The target is a carrier domain-containing protein from Arcanobacterium.

Target sequence: MDNTDPRDLALAQIRVALDDIAPEINDDEIVPDARLVDDLGLDEVSVWALVTNVEMISKKHVADSAIHALSSVEDLMVLIMDEPATSQEDDAQDLASAAADLASLFNR

Starting binder: KRKRKSRKKRLKRRKKRYDRILKSLYKWIERLAEELSEDSEDSEIKRLLEILRELILELIELLEEIPEDDEERMKEIREMFRKIIKLINKIRKR

Structure prediction before any mutation:
């Protein structure tokens, strides 16, 4: 019987990502029905950081609009299971503009 | 008084959490820079990553100086987080 489960992989990736930013959260708490904010105590920045770490570990992309809809660990599991590994051609001007905008926040 | 003390603990945990996140992002930026080749377009992205690393270090220092209950400054820091994360993701997706 094939014992490879994409849900188990997704959950493991989320647990690794959380260990990096919130090591106080035990794996026992990181279950599919756990609420990211209400149960795990993550604020908006922590959720964004979690998603970023998960994207880097899983090599998947999560759309910004989907991040706003995230409520539970399972919501994120589904997103990284469903999202194709897509490369997006970014305009080099667009990337430079974003970097310049960020630098201007630090007067640079 | 009791409610105020509990809020102060919550705000300190948030500040500590943000410090951990910034250090995690710094680590990921170093890994991204190591993965890039030496061609000319990758050279420009490597320079952007260097600038990001310096900005993250400055943000860590700023976060340490800001009182944990200064919500206006914390909102500014959260906006900087959002922009840093979006830029990292744009660079990574290349």
């Amino acid at each position: 019987m094939d014992n490879t489960d994409p849900r188990d992989l997704a959950l493991a990736q989320i647990r690794v990502a959380l260990d990096d930013i919130a090591p106080e959260i035990n794996d026992d708490e990181i279950v599919p029905d756990a609420r990211l904010v209400d149960d795990l105590g993550l604020d908006e920045v922590s959720v964004w950081a979690l998603v970023t770490n998960v994207e880097m570990i899983s090599k998947k992309h999560v759309a910004d609009s989907a991040i706003h809809a995230l409520s539970s660990v399972e919501d994120l599991m589904v997103l990284i299971m469903d999202e194709p590994a897509t490369s997006q051609e970014d305009d080099a001007q667009d990337l430079a503009s974003a970097a310049a905008d960020l630098a201007s926040l630090f007067n640079r | 008084k009791r409610k105020r003390k509990s809020r102060k603990k919550r705000l300190k945990r948030r500040k500590k959490r943000y410090d951990r996140i910034l250090k995690s992002l710094y680590k990921w930026i170093e890994r991204l820079a190591e993965e890039l080749s030496e061609d000319s377009e990758d050279s420009e992205i490597k320079r952007l990553l260097e600038i990001l690393r310096e900005l993250i270090l400055e943000l860590i220092e700023l976060l340490e100086e800001i009182p944990e209950d200064d919500e206006e400054r914390m909102k500014e820091i959260r906006e900087m987080f959002r922009k840093i994360i979006k830029l990292i993701n744009k660079i990574r997706k290349r």

All structures and binding changes described here are computed predictions, with nothing measured in the lab.

Trial 1. Is E58R, in the binder's helix 2, predicted to strengthen or weaken the complex with the target?

Result: Neither. The glutamate only grazes target F106, while the longer arginine lies against it, but the added contact brings no clear gain. The starting design remains the current lead.

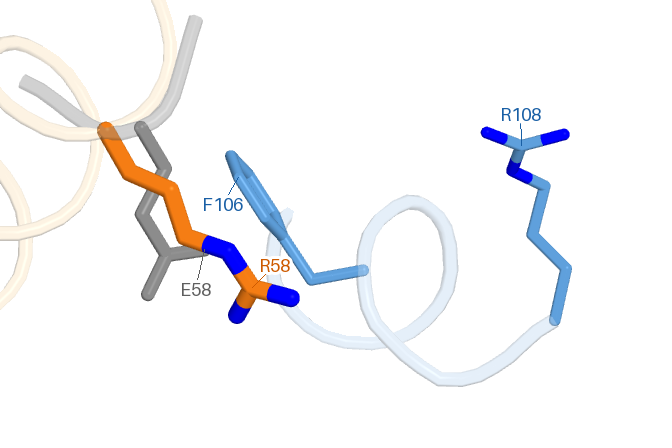
E58R beside target F106 and R108, with the old side chain in gray, the new one in orange and target residues in blue. Each close-up shows one of several predicted models, with close polar atoms joined by dashes; the text counts only contacts that most of the models share.

Trial 2. With N89K, in helix 3, is predicted binding tightened or loosened?

Result: Tightened, by the look of it. The asparagine hardly reaches target T52 and E55. Lysine forms salt bridges with target E55 and D64 and a hydrogen bond to the backbone of target V62. Its length and positive charge appear to suit this acidic patch, even though binder R92 gives up its own salt bridge to E55. This design becomes the current lead.

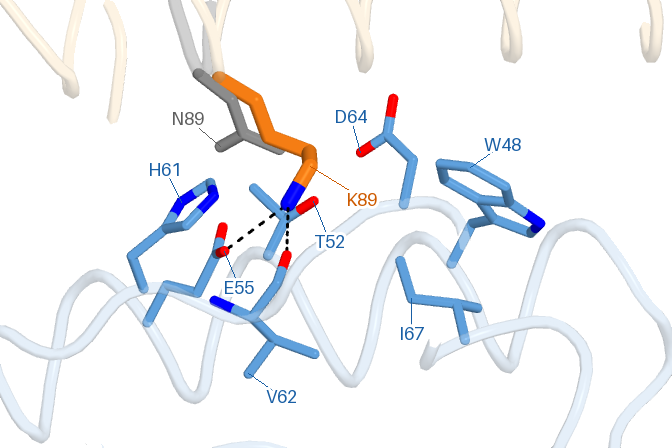
N89K with target E55, V62 and D64.

Trial 3. Is R13K+K89Q+R94K likely to make the binder stickier toward the target?

Result: No, it is predicted to be less sticky. Position 13 in helix 1 and position 94 at the binder's tail keep their charge and only brush the target. The neutral glutamine at 89 loses lysine's salt bridges and backbone hydrogen bond, which is the likeliest cause. The substitutions are dropped.

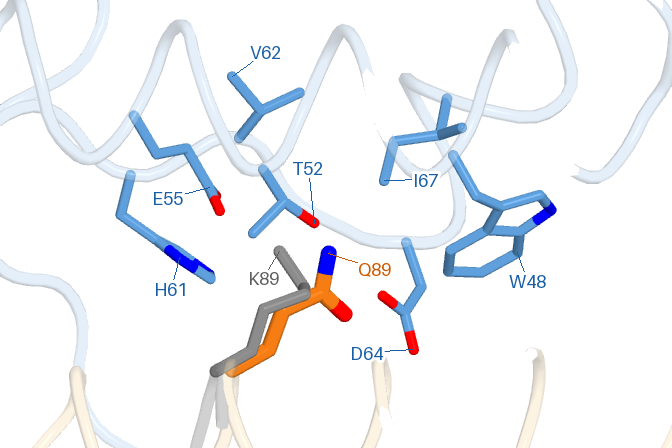
K89Q with target T52, E55, D64 and I67.

Trial 4. Does R14I+S24K+L55I+R78Y strengthen or weaken the modelled complex?

Result: It weakens it greatly. In helix 1, the small S24 hydrogen-bonds to target D20 and N53, whereas lysine pairs with D20 alone, and binder K27 loses its salt bridge to that residue. Position 14 stays marginal. In helix 2, I55 keeps target F106 but trades L105 for L102. In helix 3, Y78 keeps target V45 and adds a hydrogen bond to E44. These contacts do not readily explain so large a loss, and the current lead stands.

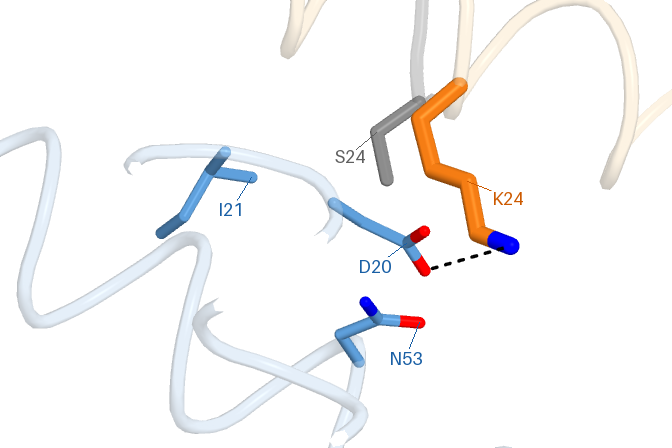
S24K with target D20, I21 and N53.

Trial 5. With Y18H+W28K+S43Q+K89R, is binding expected to tighten or loosen?

Result: To loosen. In helix 1, H18 keeps tyrosine's hydrogen bond to target D43 but no longer covers V45. K28 gains a salt bridge to target D20 and loses tryptophan's contact with I57. Position 43, in helix 2, makes no lasting contact either way. Arginine at 89 preserves lysine's salt bridges and backbone hydrogen bond, so the cost may lie in the reduced nonpolar contact along helix 1. None is kept.

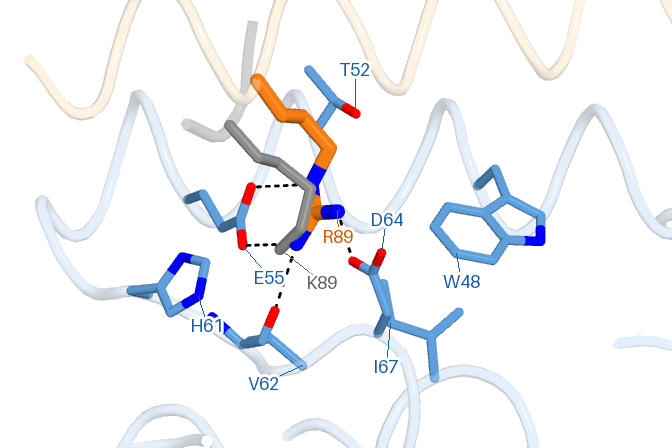
K89R with target T52, E55, V62 and D64.

Trial 6. Is L25F+R82I+K83A+R94Q likely to make the binder stickier?

Result: Yes, likely stickier in the prediction. In helix 1, phenylalanine rests on target A49 and T52, where leucine only skimmed T52. In helix 3, I82 exchanges arginine's salt bridge with target E44 for close contact with E44, V45 and W48. A83 makes little contact, and Q94 settles against target L95. Better coverage of the target helix bearing V45, W48 and A49 plausibly helps, though no substitution can be credited alone. All four enter the current lead.

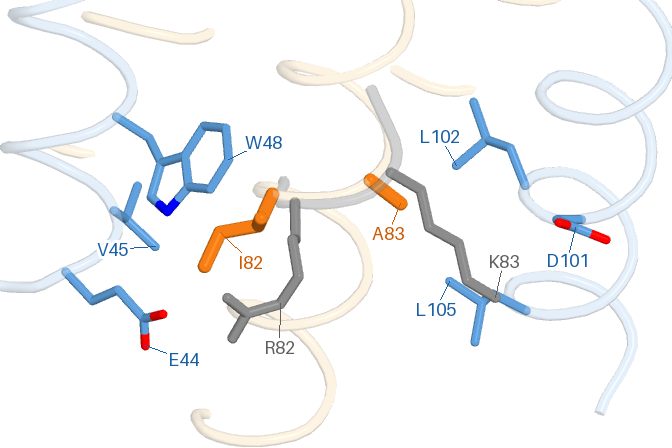
R82I and K83A with target E44, V45, W48, L102 and L105.

Trial 7. Is F25L+A83V+K86Y+K93D predicted to strengthen or weaken the complex?

Result: To weaken it. Returning to leucine at 25 gives up the close fit on target A49 and T52. In helix 3, tyrosine at 86 loses lysine's contact with target W48. V83 does reach target L102, and D93 hydrogen-bonds to target H61, but these gains seem too small to make up for the uncovered surface. The current lead is unchanged.

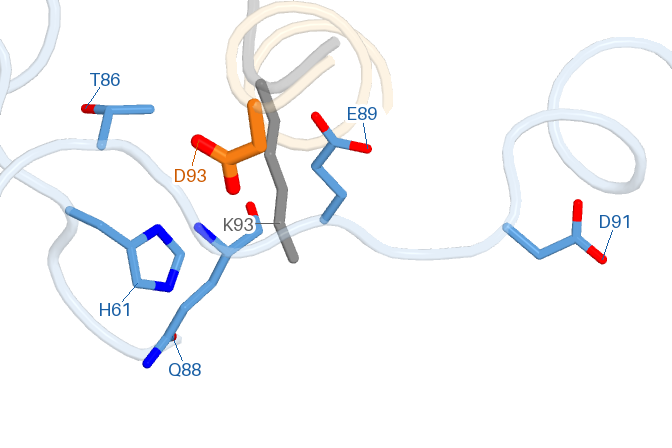
K93D with target H61, T86 and Q88.

Trial 8. With Y18H+R78Y+K89I, is modelled binding tightened or loosened?

Result: Loosened, and by a wide margin. H18 and Y78 keep the target partners of the residues they replace. Isoleucine at 89 still touches target W48 and T52, but it has no charge or side-chain donor to offer E55, D64 or the V62 backbone. That loss is the most apparent explanation, although Y18H and R78Y have each appeared in a weaker design already and may contribute. The set is discarded.

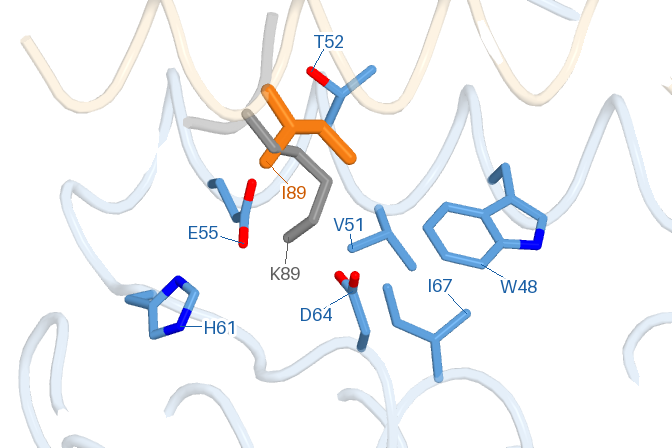
K89I with target W48, T52, E55 and D64.

Trial 9. Is I21F+M80W+R92N likely to make the binder stickier?

Result: No, the prediction is for a less sticky binder. In helix 1, the larger F21 meets the same target residues as isoleucine, I21 and A49. In helix 3, W80 keeps target L105 but loses F106. The short N92 pulls away from target E55 and M56 and lacks arginine's hydrogen bond to the backbone of K60. Lost contact at 80 and 92 may account for the decline, and the current lead holds.

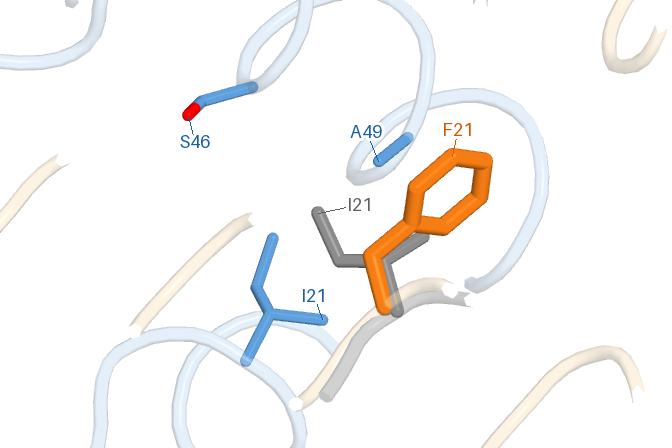
I21F with target I21, S46 and A49.

Trial 10. Does F81V, in helix 3, strengthen or weaken the predicted complex?

Result: It does neither. Valine touches target V45 as phenylalanine does, which suggests that this contact needs no aromatic ring. The current lead keeps F81.

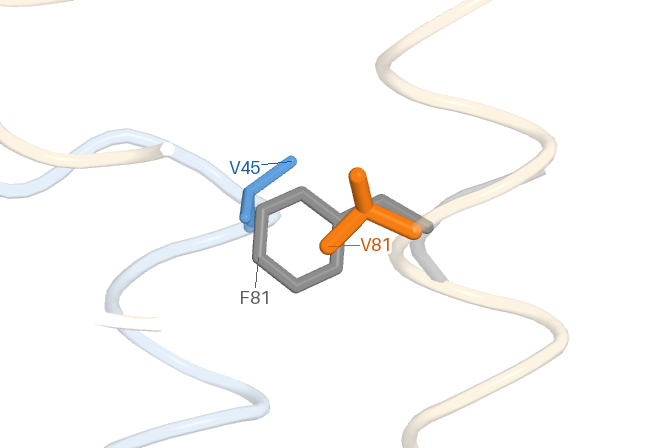
F81V with target V45.

Trial 11. With I85M+R92I+K93A, all in helix 3, is predicted binding tightened or loosened?

Result: Tightened, it seems. The longer, flexible methionine keeps target W48 and A49 and also reaches V45. I92 stays against target E55 and M56 without arginine's backbone hydrogen bond, and A93 lets go of target H61 and Q88. Binder I88 now meets target T52 too. The gain may come from a snugger nonpolar fit, but the individual effects cannot be separated. This becomes the current lead.

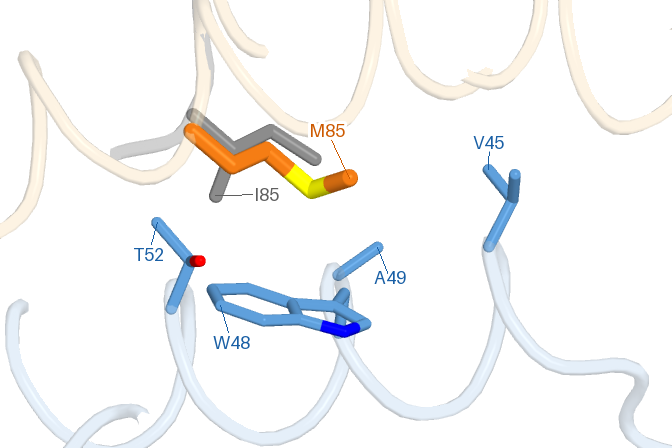
I85M with target V45, W48, A49 and T52.

Trial 12. Is M80L likely to make the binder stickier?

Result: No, predicted stickiness is about unchanged. Leucine keeps methionine's contact with target F106 and adds L105. Either medium-sized hydrophobic side chain appears adequate here, and M80 stays.

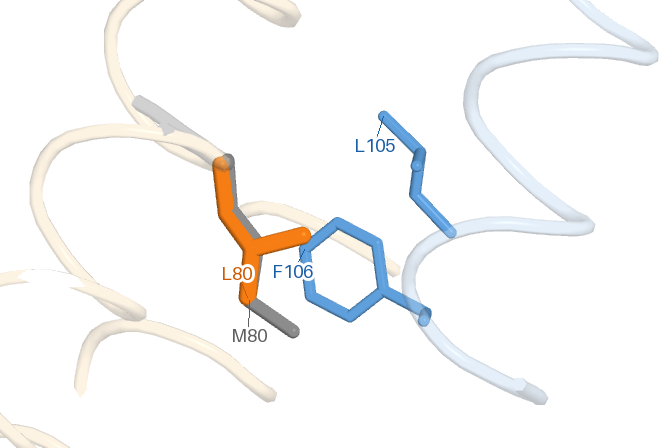
M80L with target L105 and F106.

Trial 13. Is Y18K+L52M+L87F expected to strengthen or weaken the complex?

Result: To weaken it sharply. K18 makes a salt bridge with target D43 but loses the tyrosine ring's contact with D43 and V45. In helix 2, M52 moves onto target L102. In helix 3, F87 leaves L102 and lies against target L95, A98 and A99. The missing ring at 18 or the shifted fit at 87 could each be responsible. The current lead is retained.

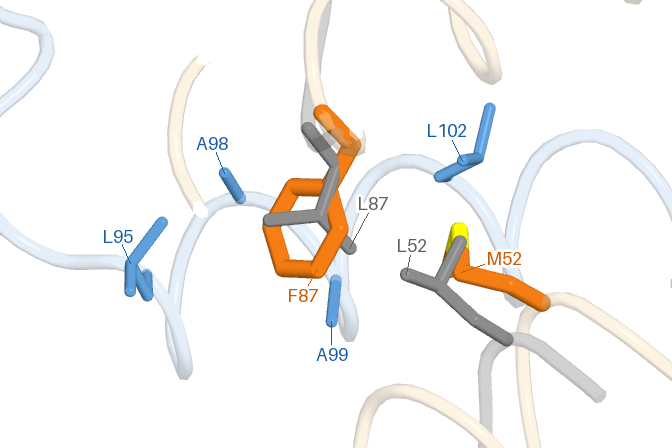
L87F and L52M with target L95, A98, A99 and L102.

Trial 14. With E44W+L59K+L87Q, is computed binding tightened or loosened?

Result: Loosened, by the look of it. In helix 2, W44 finds no lasting partner, and K59 loses leucine's contact with target F106. Q87 likewise loses target A99 and L102, while binder L48, E58 and M80 also slip off the same target helix. Polar side chains probably suit its hydrophobic face poorly. Nothing is carried forward.

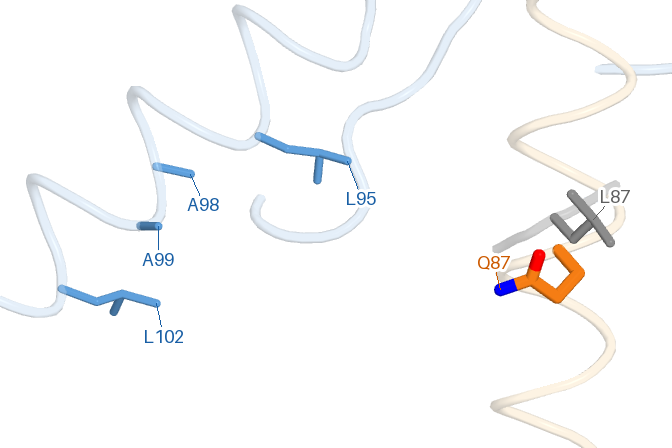
L87Q with target L95, A98, A99 and L102.

Trial 15. Is A83W+L87V+I92Y+Q94K likely to make the binder stickier?

Result: No, it is modelled as less sticky. W83 gains contact with target D101, and Y92 adds hydrogen bonds to target K59 and the M56 backbone. However, the shorter V87 keeps target L102 without reaching A99, K94 moves from target L95 to D91, and binder M80 loses target F106. The new contacts apparently fail to offset a poorer hydrophobic fit, so the current lead stays.

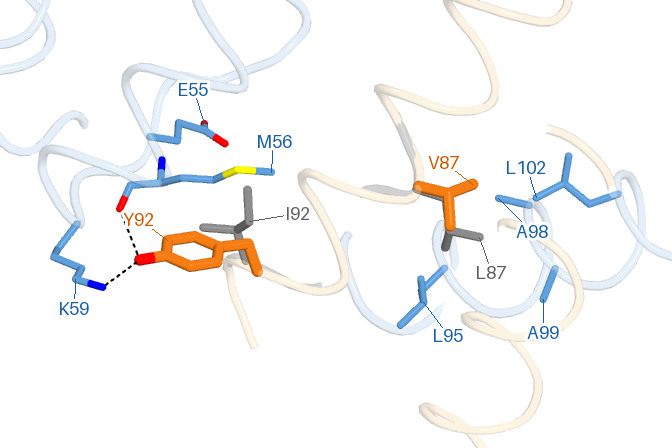
I92Y and L87V with target E55, M56, K59, A99 and L102.

Trial 16. Does W28K strengthen or weaken the modelled complex?

Result: Neither. Lysine touches target M56 as tryptophan does and adds a salt bridge to target D20, with no clear benefit. This hints that W28K was not the main problem in trial 5, although the surrounding design has since changed. W28 is kept.

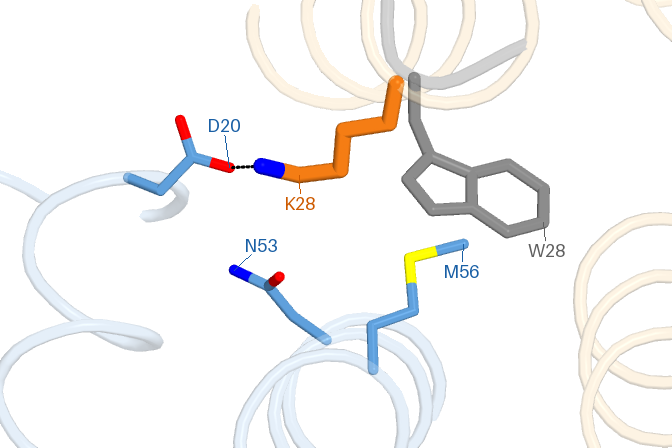
W28K with target D20, N53 and M56.

The best design overall comes from trial 11 and carries L25F+R82I+K83A+I85M+N89K+R92I+K93A+R94Q. It is predicted to bind far better than the starting design, with a confidently modelled interface.

Final binder: KRKRKSRKKRLKRRKKRYDRILKSFYKWIERLAEELSEDSEDSEIKRLLEILRELILELIELLEEIPEDDEERMKEIREMFIAIMKLIKKIIAQ

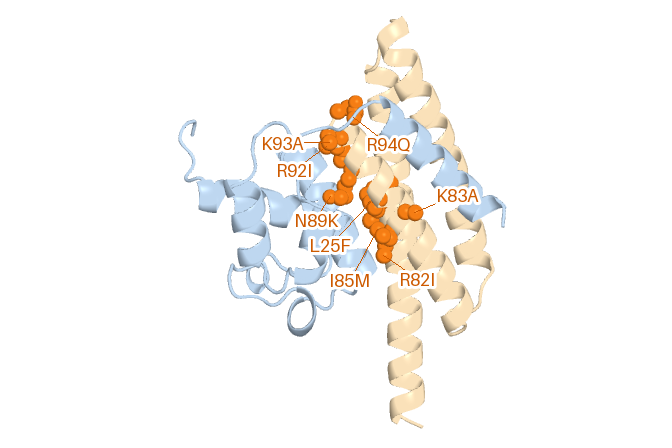
The whole final complex, with the target in pale blue, the binder in pale orange and the side chains that differ from the start as orange spheres.

The predictions favor a long, positively charged side chain at binder position 89, reaching target E55, D64 and the V62 backbone. Lysine there is the only substitution to give a gain on its own. Designs with glutamine or isoleucine fare worse, and arginine keeps the polar contacts but appears only in a weaker combination.

They also favor nonpolar coverage of two target helices. Binder F25, I82, M85, I88 and I92 cover the one bearing V45, W48, A49, T52 and M56, with K86 also resting on W48. Binder L48, L55, L59, M80, I84 and L87 cover the one bearing L95, A99, L102 and F106. Beside these, binder Y18 combines a hydrogen bond to target D43 with ring contact on V45, and the small S24 hydrogen-bonds to target D20. Positions 28, 58, 80 and 81 tolerate the single substitutions tried.

The evidence on what to avoid comes from combined substitutions and is less certain. The predictions disfavor removing the charge at 89, replacing Y18 or L87, putting tyrosine at 78, and turning polar side chains toward target L102 and F106. An extra salt bridge or hydrogen bond is not enough to predict tighter binding, especially when it comes at the cost of hydrophobic contact.